User: The target is a SWIM-type domain-containing protein from Sphingomonadaceae.

Target sequence: MGAGHNEEKFKAAILLRSESKIWAEAKSEWELHLVYDDPSERACECGHQPIIQICVIRNKDNSNEAEVGNVCVHRFMKLASQRVLSVLKRVRWDLKKSLNPAALDLFARRGVISTEEKEDYLDYWRKRTNLTDEQKDQKNDINMRVIKYADEEAARLIANFAKHGLKPRL

Starting nanobody, numbered sequentially rather than by an antibody scheme: QVQLQESGGGLVQPGGSLRLSCAASGTTFGSYLKGWYRQAPGKERELVASIFFTGKKSYAESVEGRFTISRDNVKNTLYLQMNSLKPEDTAMYYCRDLFSGSWGQGTQVTVSS

Here is the predicted structure of the unmutated complex.
């Protein structure tokens, strides 16, 4: 994508919703809130469309939200959205696969898993074999809770968009 | 890599029913997010129904209560049951697998008196 024009448009939209007017400071106000695939056509705040991989980002300082394309979030804000999207896709394909630290952090922040569950999972997330039965059971439970949450939130957001269009948070 | 083929379209009177099928072949057809889309003459393609990994379903407001999406993962087939059809449902209908991004060729549904 053309970096100059799309980048400026994306930054302007984020700055408008930020407390700081300085990009370096403003971008640190934001965190990844949710990721999902949207089968409908969507527009990024940068003007890029159609986008399928959607990131909901939330401003920690004022609770503003924006729905933006994964490419823009990755390039301009350096949030771990691509790592989260990729691992969710993998786990949906095979529930025996492991979430990564980026996804575990996100879903712990969202309250889907506890901090303790996140720390337990981090002990085994890189293992290909030799998980205990307890670790296998915990992994399956956490993976399914995460996927269920992500699917339910995505369905709600997609239905809401189809009914009302974009919902900027200002 | 996933190849999709829609079938089940045709001409039907208002109030009638049709069941669309989307058969998949290839190496990657599973429970990942799938959808039915339609494109009426002179209009942009729109999402009609989707089904998620968990089986959660979502519908466009214009078809809710009349259309039902379902899947059979053993047969690698996605379905759209369309009841109480209206002339405004006339369109080319497409299935899509969001894992691969693949589209089908489409099947025509025509609702006219």
């Amino acid at each position: 994508m053309g970096a100059g024009h799309n980048e400026e448009k994306f930054k302007a939209a984020i700055l408008l919703r930020s407390e700081s007017k300085i990009w370096a400071e403003a971008k640190s106000e934001w965190e990844l809130h949710l990721v999902y695939d949207d089968p409908s056509e969507r527009a990024c705040e940068c003007g890029h469309q159609p986008i399928i991989q959607i990131c909901v980002i939330r401003n920690k300082d004022n609770s503003n939200e924006a729905e933006v394309g994964n490419v823009c979030v990755h390039r301009f804000m350096k949030l771990a959205s691509q790592r989260v999207l990729s691992v969710l896709k993998r786990v949906r394909w095979d529930l025996k696969k492991s979430l990564n630290p980026a996804a575990l952090d996100l879903f712990a922040r969202r309250g889907v898993i506890s901090t303790e569950e996140k720390e337990d999972y981090l002990d085994y997330w890189r293992k290909r074999t030799n998980l205990t039965d307890e670790q296998k059971d915990q992994k399956n439970d956490i993976n399914m809770r995460v996927i269920k949450y992500a699917d339910e939130e995505a369905a709600r957001l997609i239905a809401n968009f189809a009914k009302h269009g974009l919902k900027p948070r200002l | 890599q996933v190849q999709l083929q829609e079938s089940g379209g045709g001409l039907v009177q208002p109030g009638g029913s049709l069941r669309l099928s989307c058969a998949a072949s290839g190496t990657t057809f599973g429970s990942y997010l799938k959808g039915w889309y339609r494109q009426a003459p002179g209009k942009e393609r729109e999402l009609v129904a989707s089904i998620f990994f968990t089986g959660k379903k979502s519908y466009a407001e214009s078809v809710e209560g009349r259309f039902t999406i379902s899947r059979d993962n053993v047969k690698n087939t996605l379905y759209l049951q369309m009841n109480s059809l209206k002339p405004e449902d006339t369109a080319m209908y497409y299935c899509r697998d969001l894992f691969s991004g693949s589209w089908g060729q489409g099947t025509q549904v025509t609702v006219s008196s």

All structures and outcomes here are computed, not measured.

Is the nanobody's binding to the target lower or higher after Y32F?

Advisor: Lower, as predicted. The swap removes the hydroxyl from Tyr32 in the binder's CDR1 loop. Neither version docks convincingly, so no contact explains the drop, and the starting design remains the running best.

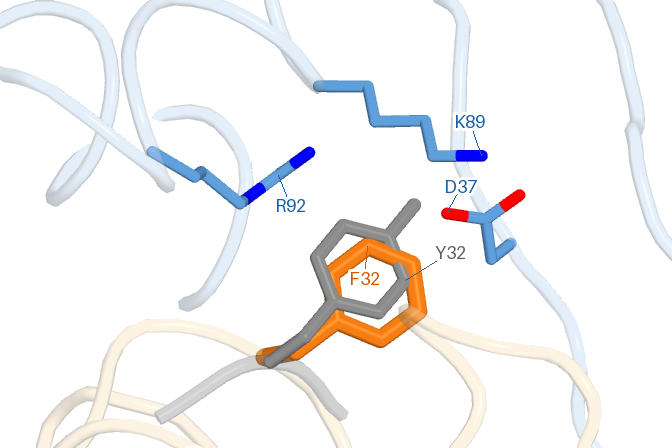
Y32F near target Asp37, Lys89 and Arg92, with the old side chain gray, the new one orange and target residues blue. In every panel, a dashed line is a polar contact in that particular model; a bond that most other predictions lack is treated as absent in the text.

User: Does F99Y improve recognition of the target?

Advisor: No, predicted recognition worsens. Adding a hydroxyl to this CDR3 ring leaves the binder's placement uncertain, with no dependable contacts to compare.

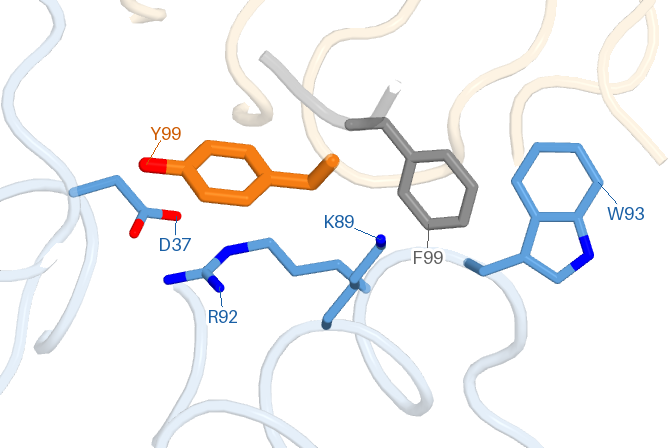
F99Y with target Asp37, Lys89, Arg92 and Trp93.

User: Does Y32G strengthen or weaken the complex?

Advisor: It weakens the modelled complex. Glycine removes the side chain and allows more backbone flexibility, but without a reliable pose the cause is unclear.

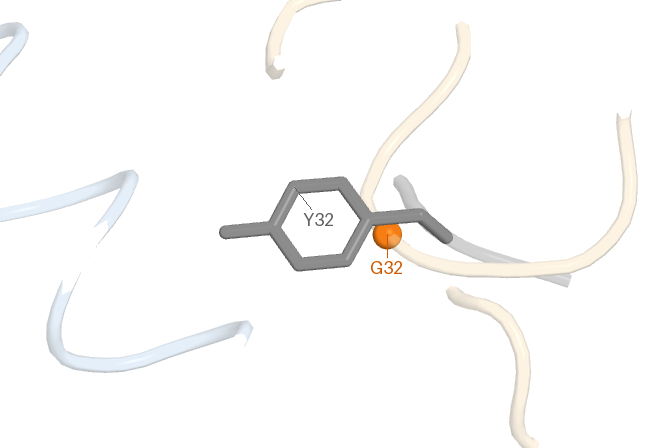
Y32G, with the old binder overlaid on the new pose and no target residue close enough to draw.

User: Is binding lower or higher after L33Y?

Advisor: Lower, by prediction. A bulkier aromatic side chain replaces this CDR1 leucine, and the binder still finds no clear position on the target.

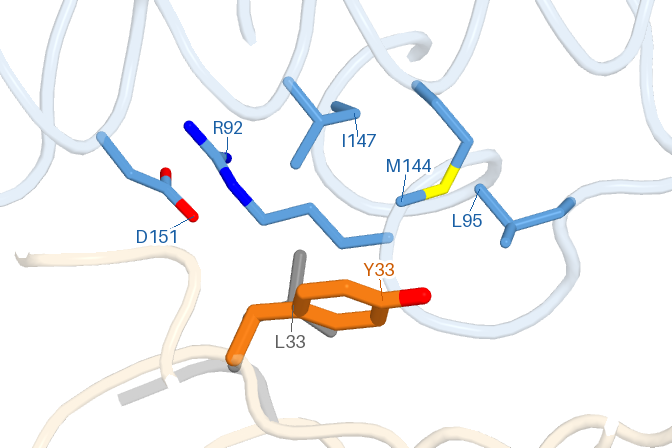
L33Y, with the old binder overlaid on the new pose, near target Arg92, Met144, Ile147 and Asp151.

User: Does L33F improve recognition?

Advisor: No, it is expected to worsen. The ring fails to settle the docking even without tyrosine's hydroxyl.

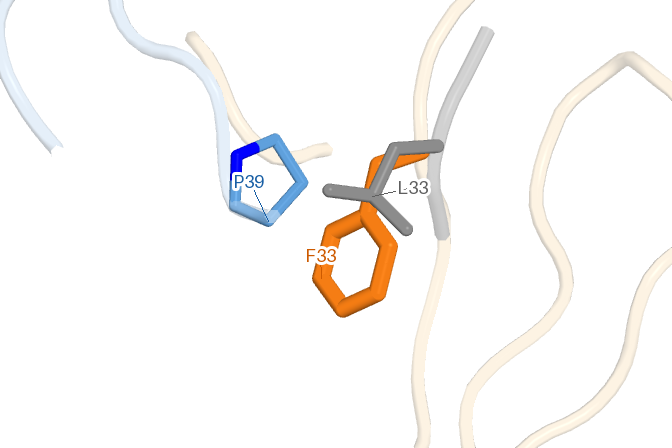
L33F, with the old binder overlaid on the new pose, near target Pro39.

User: Does Y32K strengthen or weaken the complex?

Advisor: It is predicted to weaken it. Trading the ring for a flexible, positive chain yields no trustworthy pose either, so the starting design stays the running best.

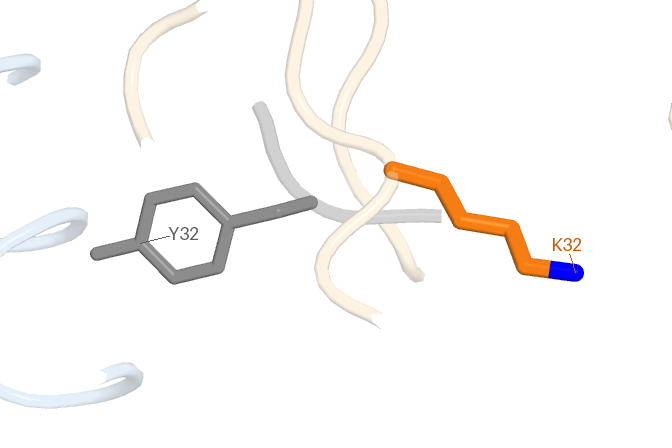
Y32K, with the old binder overlaid on the new pose and no target residue within drawing range.

User: Is binding lower or higher after S58V?

Advisor: Much higher, according to the predictions. The previously unsettled binder now adopts a credible pose, with Val58 in CDR2 resting against Ala155 on a target helix. Alanine offers a small nonpolar surface, which plausibly suits valine better than polar serine. Valine also favors extended backbone and may steady this part of the binder. This design becomes the running best.

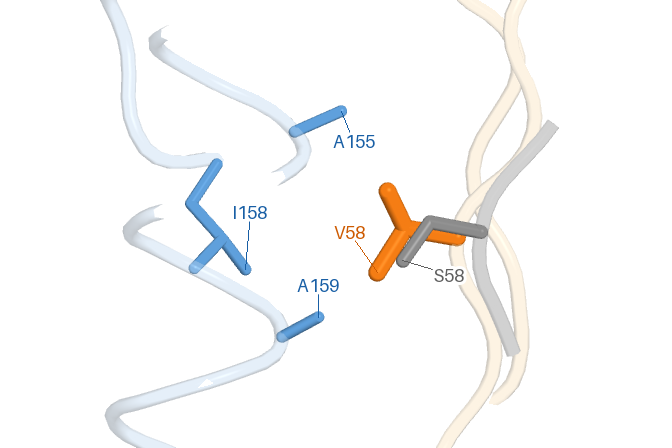
S58V with target Ala155, Ile158 and Ala159.

User: Does F53W improve recognition?

Advisor: No, computed recognition worsens sharply. In the running best, Phe53 of CDR2 lies against target Arg92, Leu95, Met144 and Ile147, while its backbone hydrogen-bonds to target Asp151. With tryptophan, the defined pose is lost. The double ring may be too large for this mostly hydrophobic patch.

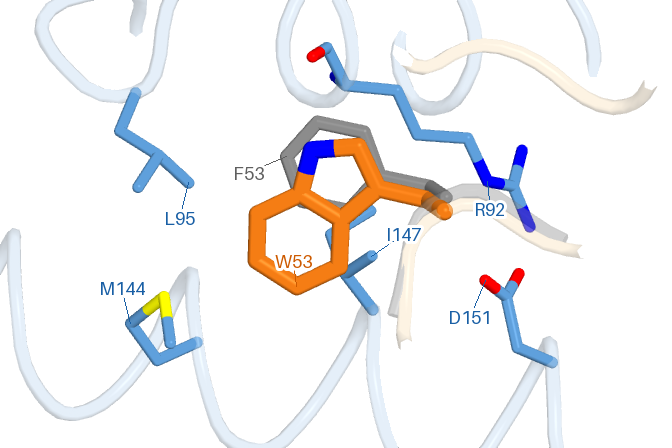
F53W with target Arg92, Leu95, Met144, Ile147 and Asp151.

User: Does F52A strengthen or weaken the complex?

Advisor: It greatly weakens the predicted complex. The binder's Phe52, also in CDR2, covers Asp151, Ala154 and Ala155 on the target helix. With alanine there is no reliable docking, probably because a methyl group cannot replace the ring's broad nonpolar face.

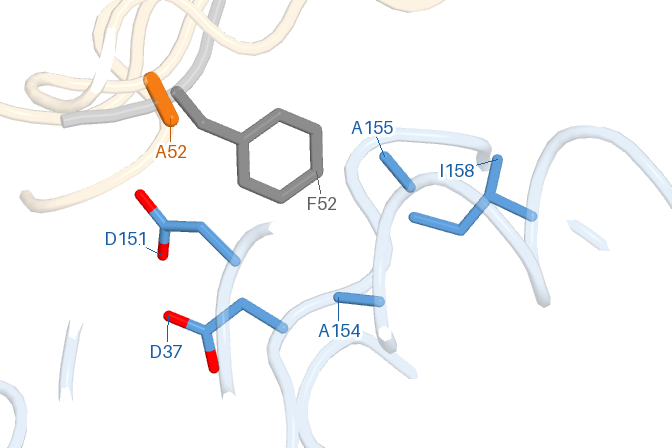
F52A overlaid on the earlier pose, with target Asp151, Ala154, Ala155 and Ile158.

User: With Val58 in place, is binding lower or higher after L33F?

Advisor: Far lower, in the model. Binder Leu33 nestles against target Asp37, on a strand, and Pro39, in the following loop. Phenylalanine unsettles the whole pose, suggesting that a rigid ring fits poorly where the branched leucine sits.

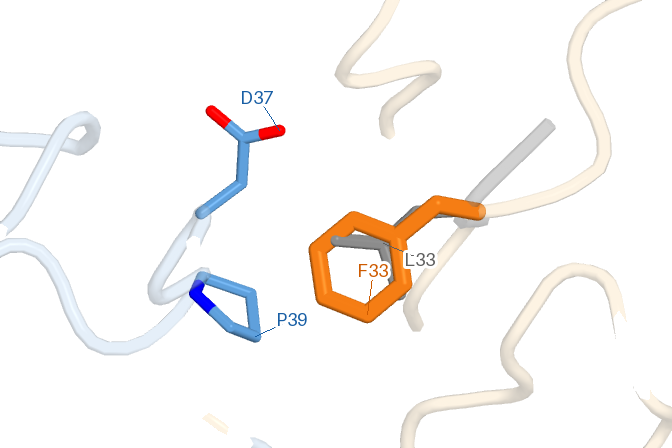
L33F with target Asp37 and Pro39.

User: Does F52R improve recognition?

Advisor: No, predicted recognition is much worse. Arginine could in principle pair with target Asp151, but the pose that holds binder Phe52 against that residue and the two alanines gives way to uncertain docking. Alongside F52A, this suggests a need for nonpolar bulk that length and charge cannot meet.

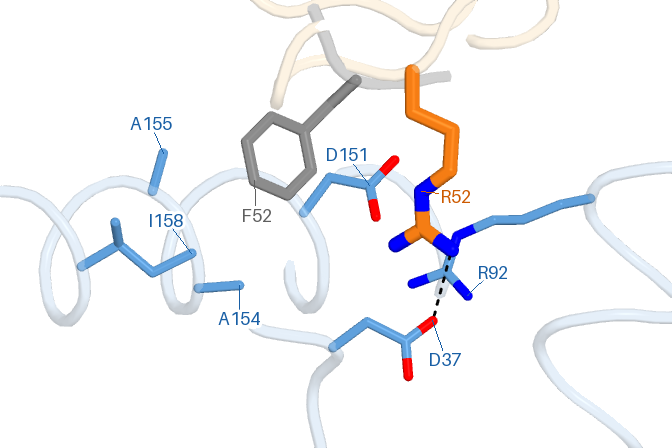
F52R with target Asp37, Arg92, Asp151, Ala154, Ala155 and Ile158.

User: Does F53V strengthen or weaken the complex?

Advisor: It is expected to weaken it greatly. Valine is hydrophobic but probably too short to span the target's Leu95, Met144 and Ile147 as Phe53 does, and no dependable pose remains. Since both a larger and a smaller side chain lose, size and shape appear to matter here.

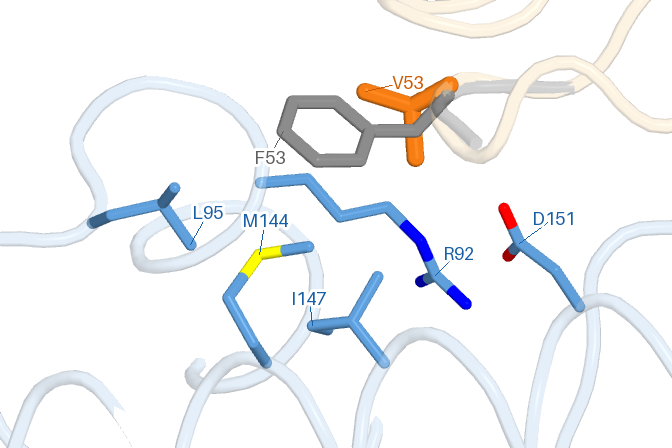
F53V overlaid on the earlier pose, with target Arg92, Leu95, Met144, Ile147 and Asp151.

User: On the Val58 design, is binding lower or higher after L33Y?

Advisor: Predicted binding is much lower. Leucine's fit against target Asp37 and Pro39 is replaced by no clear pose. Both aromatics lose with or without Val58, so the ring itself is the likely difficulty.

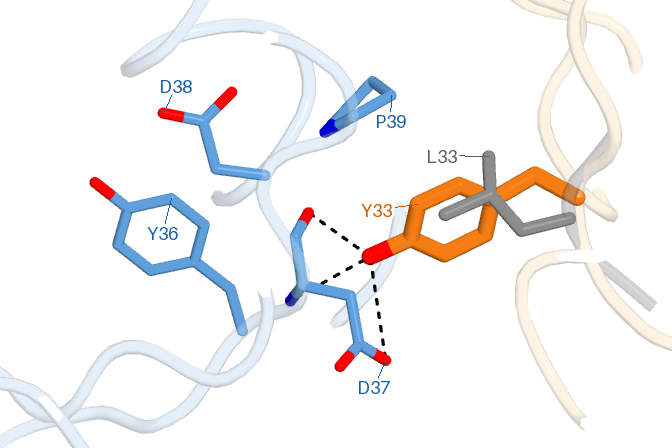
L33Y with target Tyr36, Asp37, Asp38 and Pro39.

User: Does F99V improve recognition?

Advisor: No, modelled recognition worsens, though the binder still docks. Phe99 lies against target Lys89 and Trp93, and its backbone hydrogen-bonds to Lys89. Valine keeps only the packing on Lys89, and binder Tyr32 also loses its contact with that lysine. The ring seems to supply the reach needed to meet Trp93. The S58V design stays the running best.

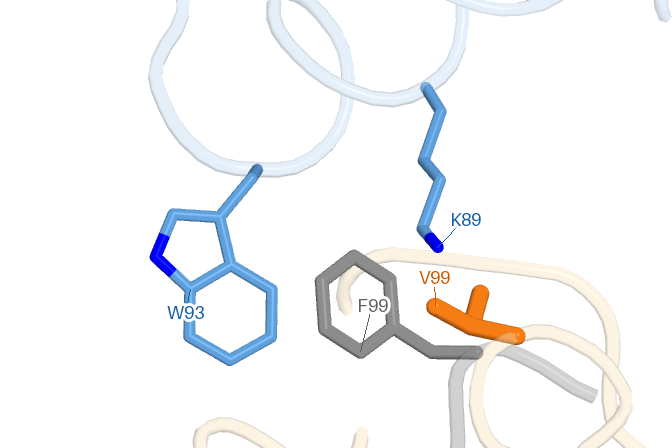
F99V with target Lys89 and Trp93.

User: Does S31K strengthen or weaken the complex?

Advisor: It strengthens the predicted complex. Neither serine nor lysine at this CDR1 position touches the target consistently, so the contacts do not explain the gain. Lys31 joins Val58 in the running best.

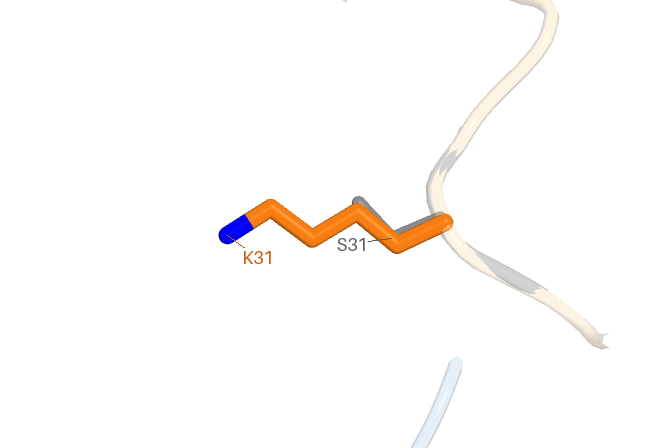
S31K, with no target residue near enough to draw.

User: Is binding lower or higher after L98E?

Advisor: Far lower, as computed. Leu98 in CDR3 sits against the target's loop residues Pro39 and Ile52, and with glutamate the binder has no convincing placement. Burying a negative charge against these nonpolar side chains would probably cost hydration with nothing in return.

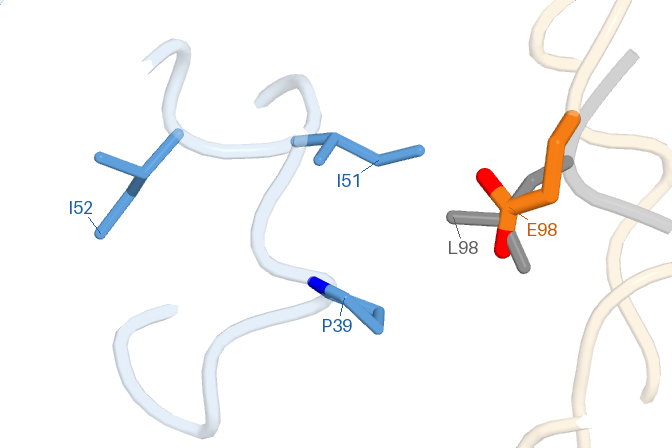
L98E with target Pro39, Ile51 and Ile52.

User: Does T28K improve recognition?

Advisor: Yes, predicted recognition improves. Thr28 in CDR1 only grazes target Trp93, whereas lysine packs against it and hydrogen-bonds to its backbone. The longer chain likely helps by offering both a nonpolar stem and an amino tip. Elsewhere, the binder's framework Arg45 gains a salt bridge to target Glu41, which may contribute. The running best now carries Lys28, Lys31 and Val58.

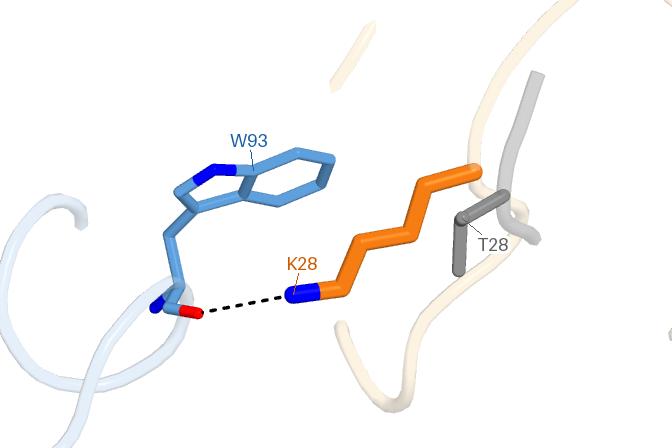
T28K with target Trp93.

User: Does Y32R strengthen or weaken the complex?

Advisor: It weakens it greatly in the prediction. Binder Tyr32 hydrogen-bonds to target Asp37 and leans on target Arg92, while arginine instead lies against Trp93. Binder Lys28 loses both its Trp93 contacts and Leu33 loses target Pro39, although binder Ser50 now touches that proline. Arginine may be displacing Lys28. Phenylalanine, glycine and lysine also lose here on the starting design, consistent with a need for both ring and hydroxyl. The swap is not kept.

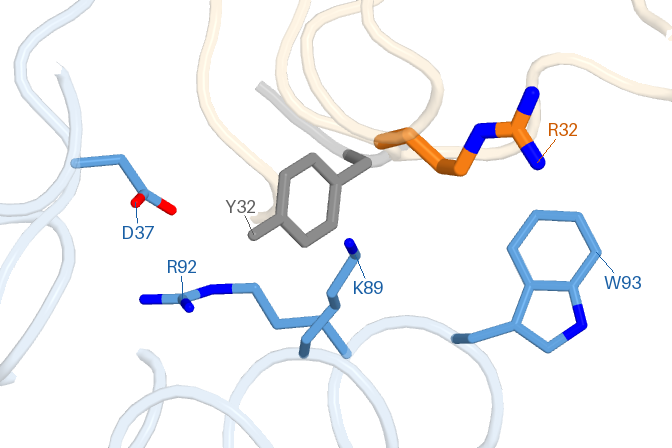
Y32R with target Asp37, Lys89, Arg92 and Trp93.

User: Which design is best overall?

Advisor: The one combining S58V, S31K and T28K. It is predicted to bind far better than the start, though its modelled interface is only moderately certain.

Final sequence: QVQLQESGGGLVQPGGSLRLSCAASGTKFGKYLKGWYRQAPGKERELVASIFFTGKKVYAESVEGRFTISRDNVKNTLYLQMNSLKPEDTAMYYCRDLFSGSWGQGTQVTVSS

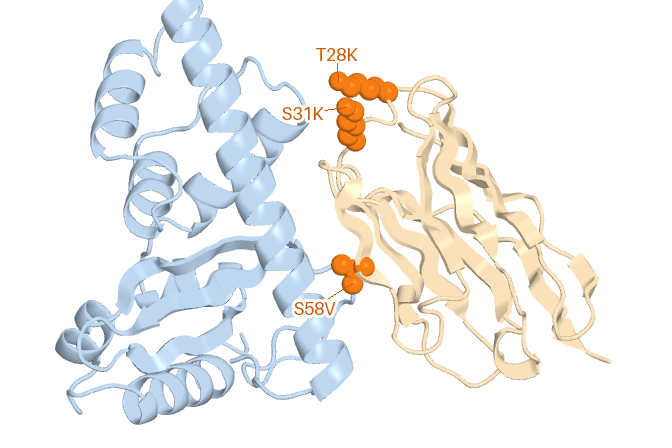
The whole final complex, with the target pale blue, the binder pale orange and the side chains that differ from the start as orange spheres.

User: What does this target want from a binder?

Advisor: The predictions favor a largely nonpolar CDR2 surface against the target helix running from Met144 to Ala159. Binder Phe52 covers its alanines and Ile158, Phe53 meets Met144 and Ile147, and Val58 reaches Ala159 in the final model. Target Asp151 takes hydrogen bonds from binder Thr54 and the backbone of Phe53.

Around target Pro39, they favor leucines at binder positions 33 and 98, with Tyr32 bonding to target Asp37. The binder's framework Tyr37 and Leu47 also touch that proline, and its Arg45 and Arg96 pair with target Glu41, though no swap tests these four. Target Trp93 is best served by phenylalanine at binder position 99 and a long lysine at 28. Lysine is also favored at 31, for no evident structural reason.

In the binder, the predictions argue against replacing Tyr32, putting aromatics at 33, shrinking or charging 52, resizing 53, placing an acid at 98, or exchanging Phe99 for valine or tyrosine.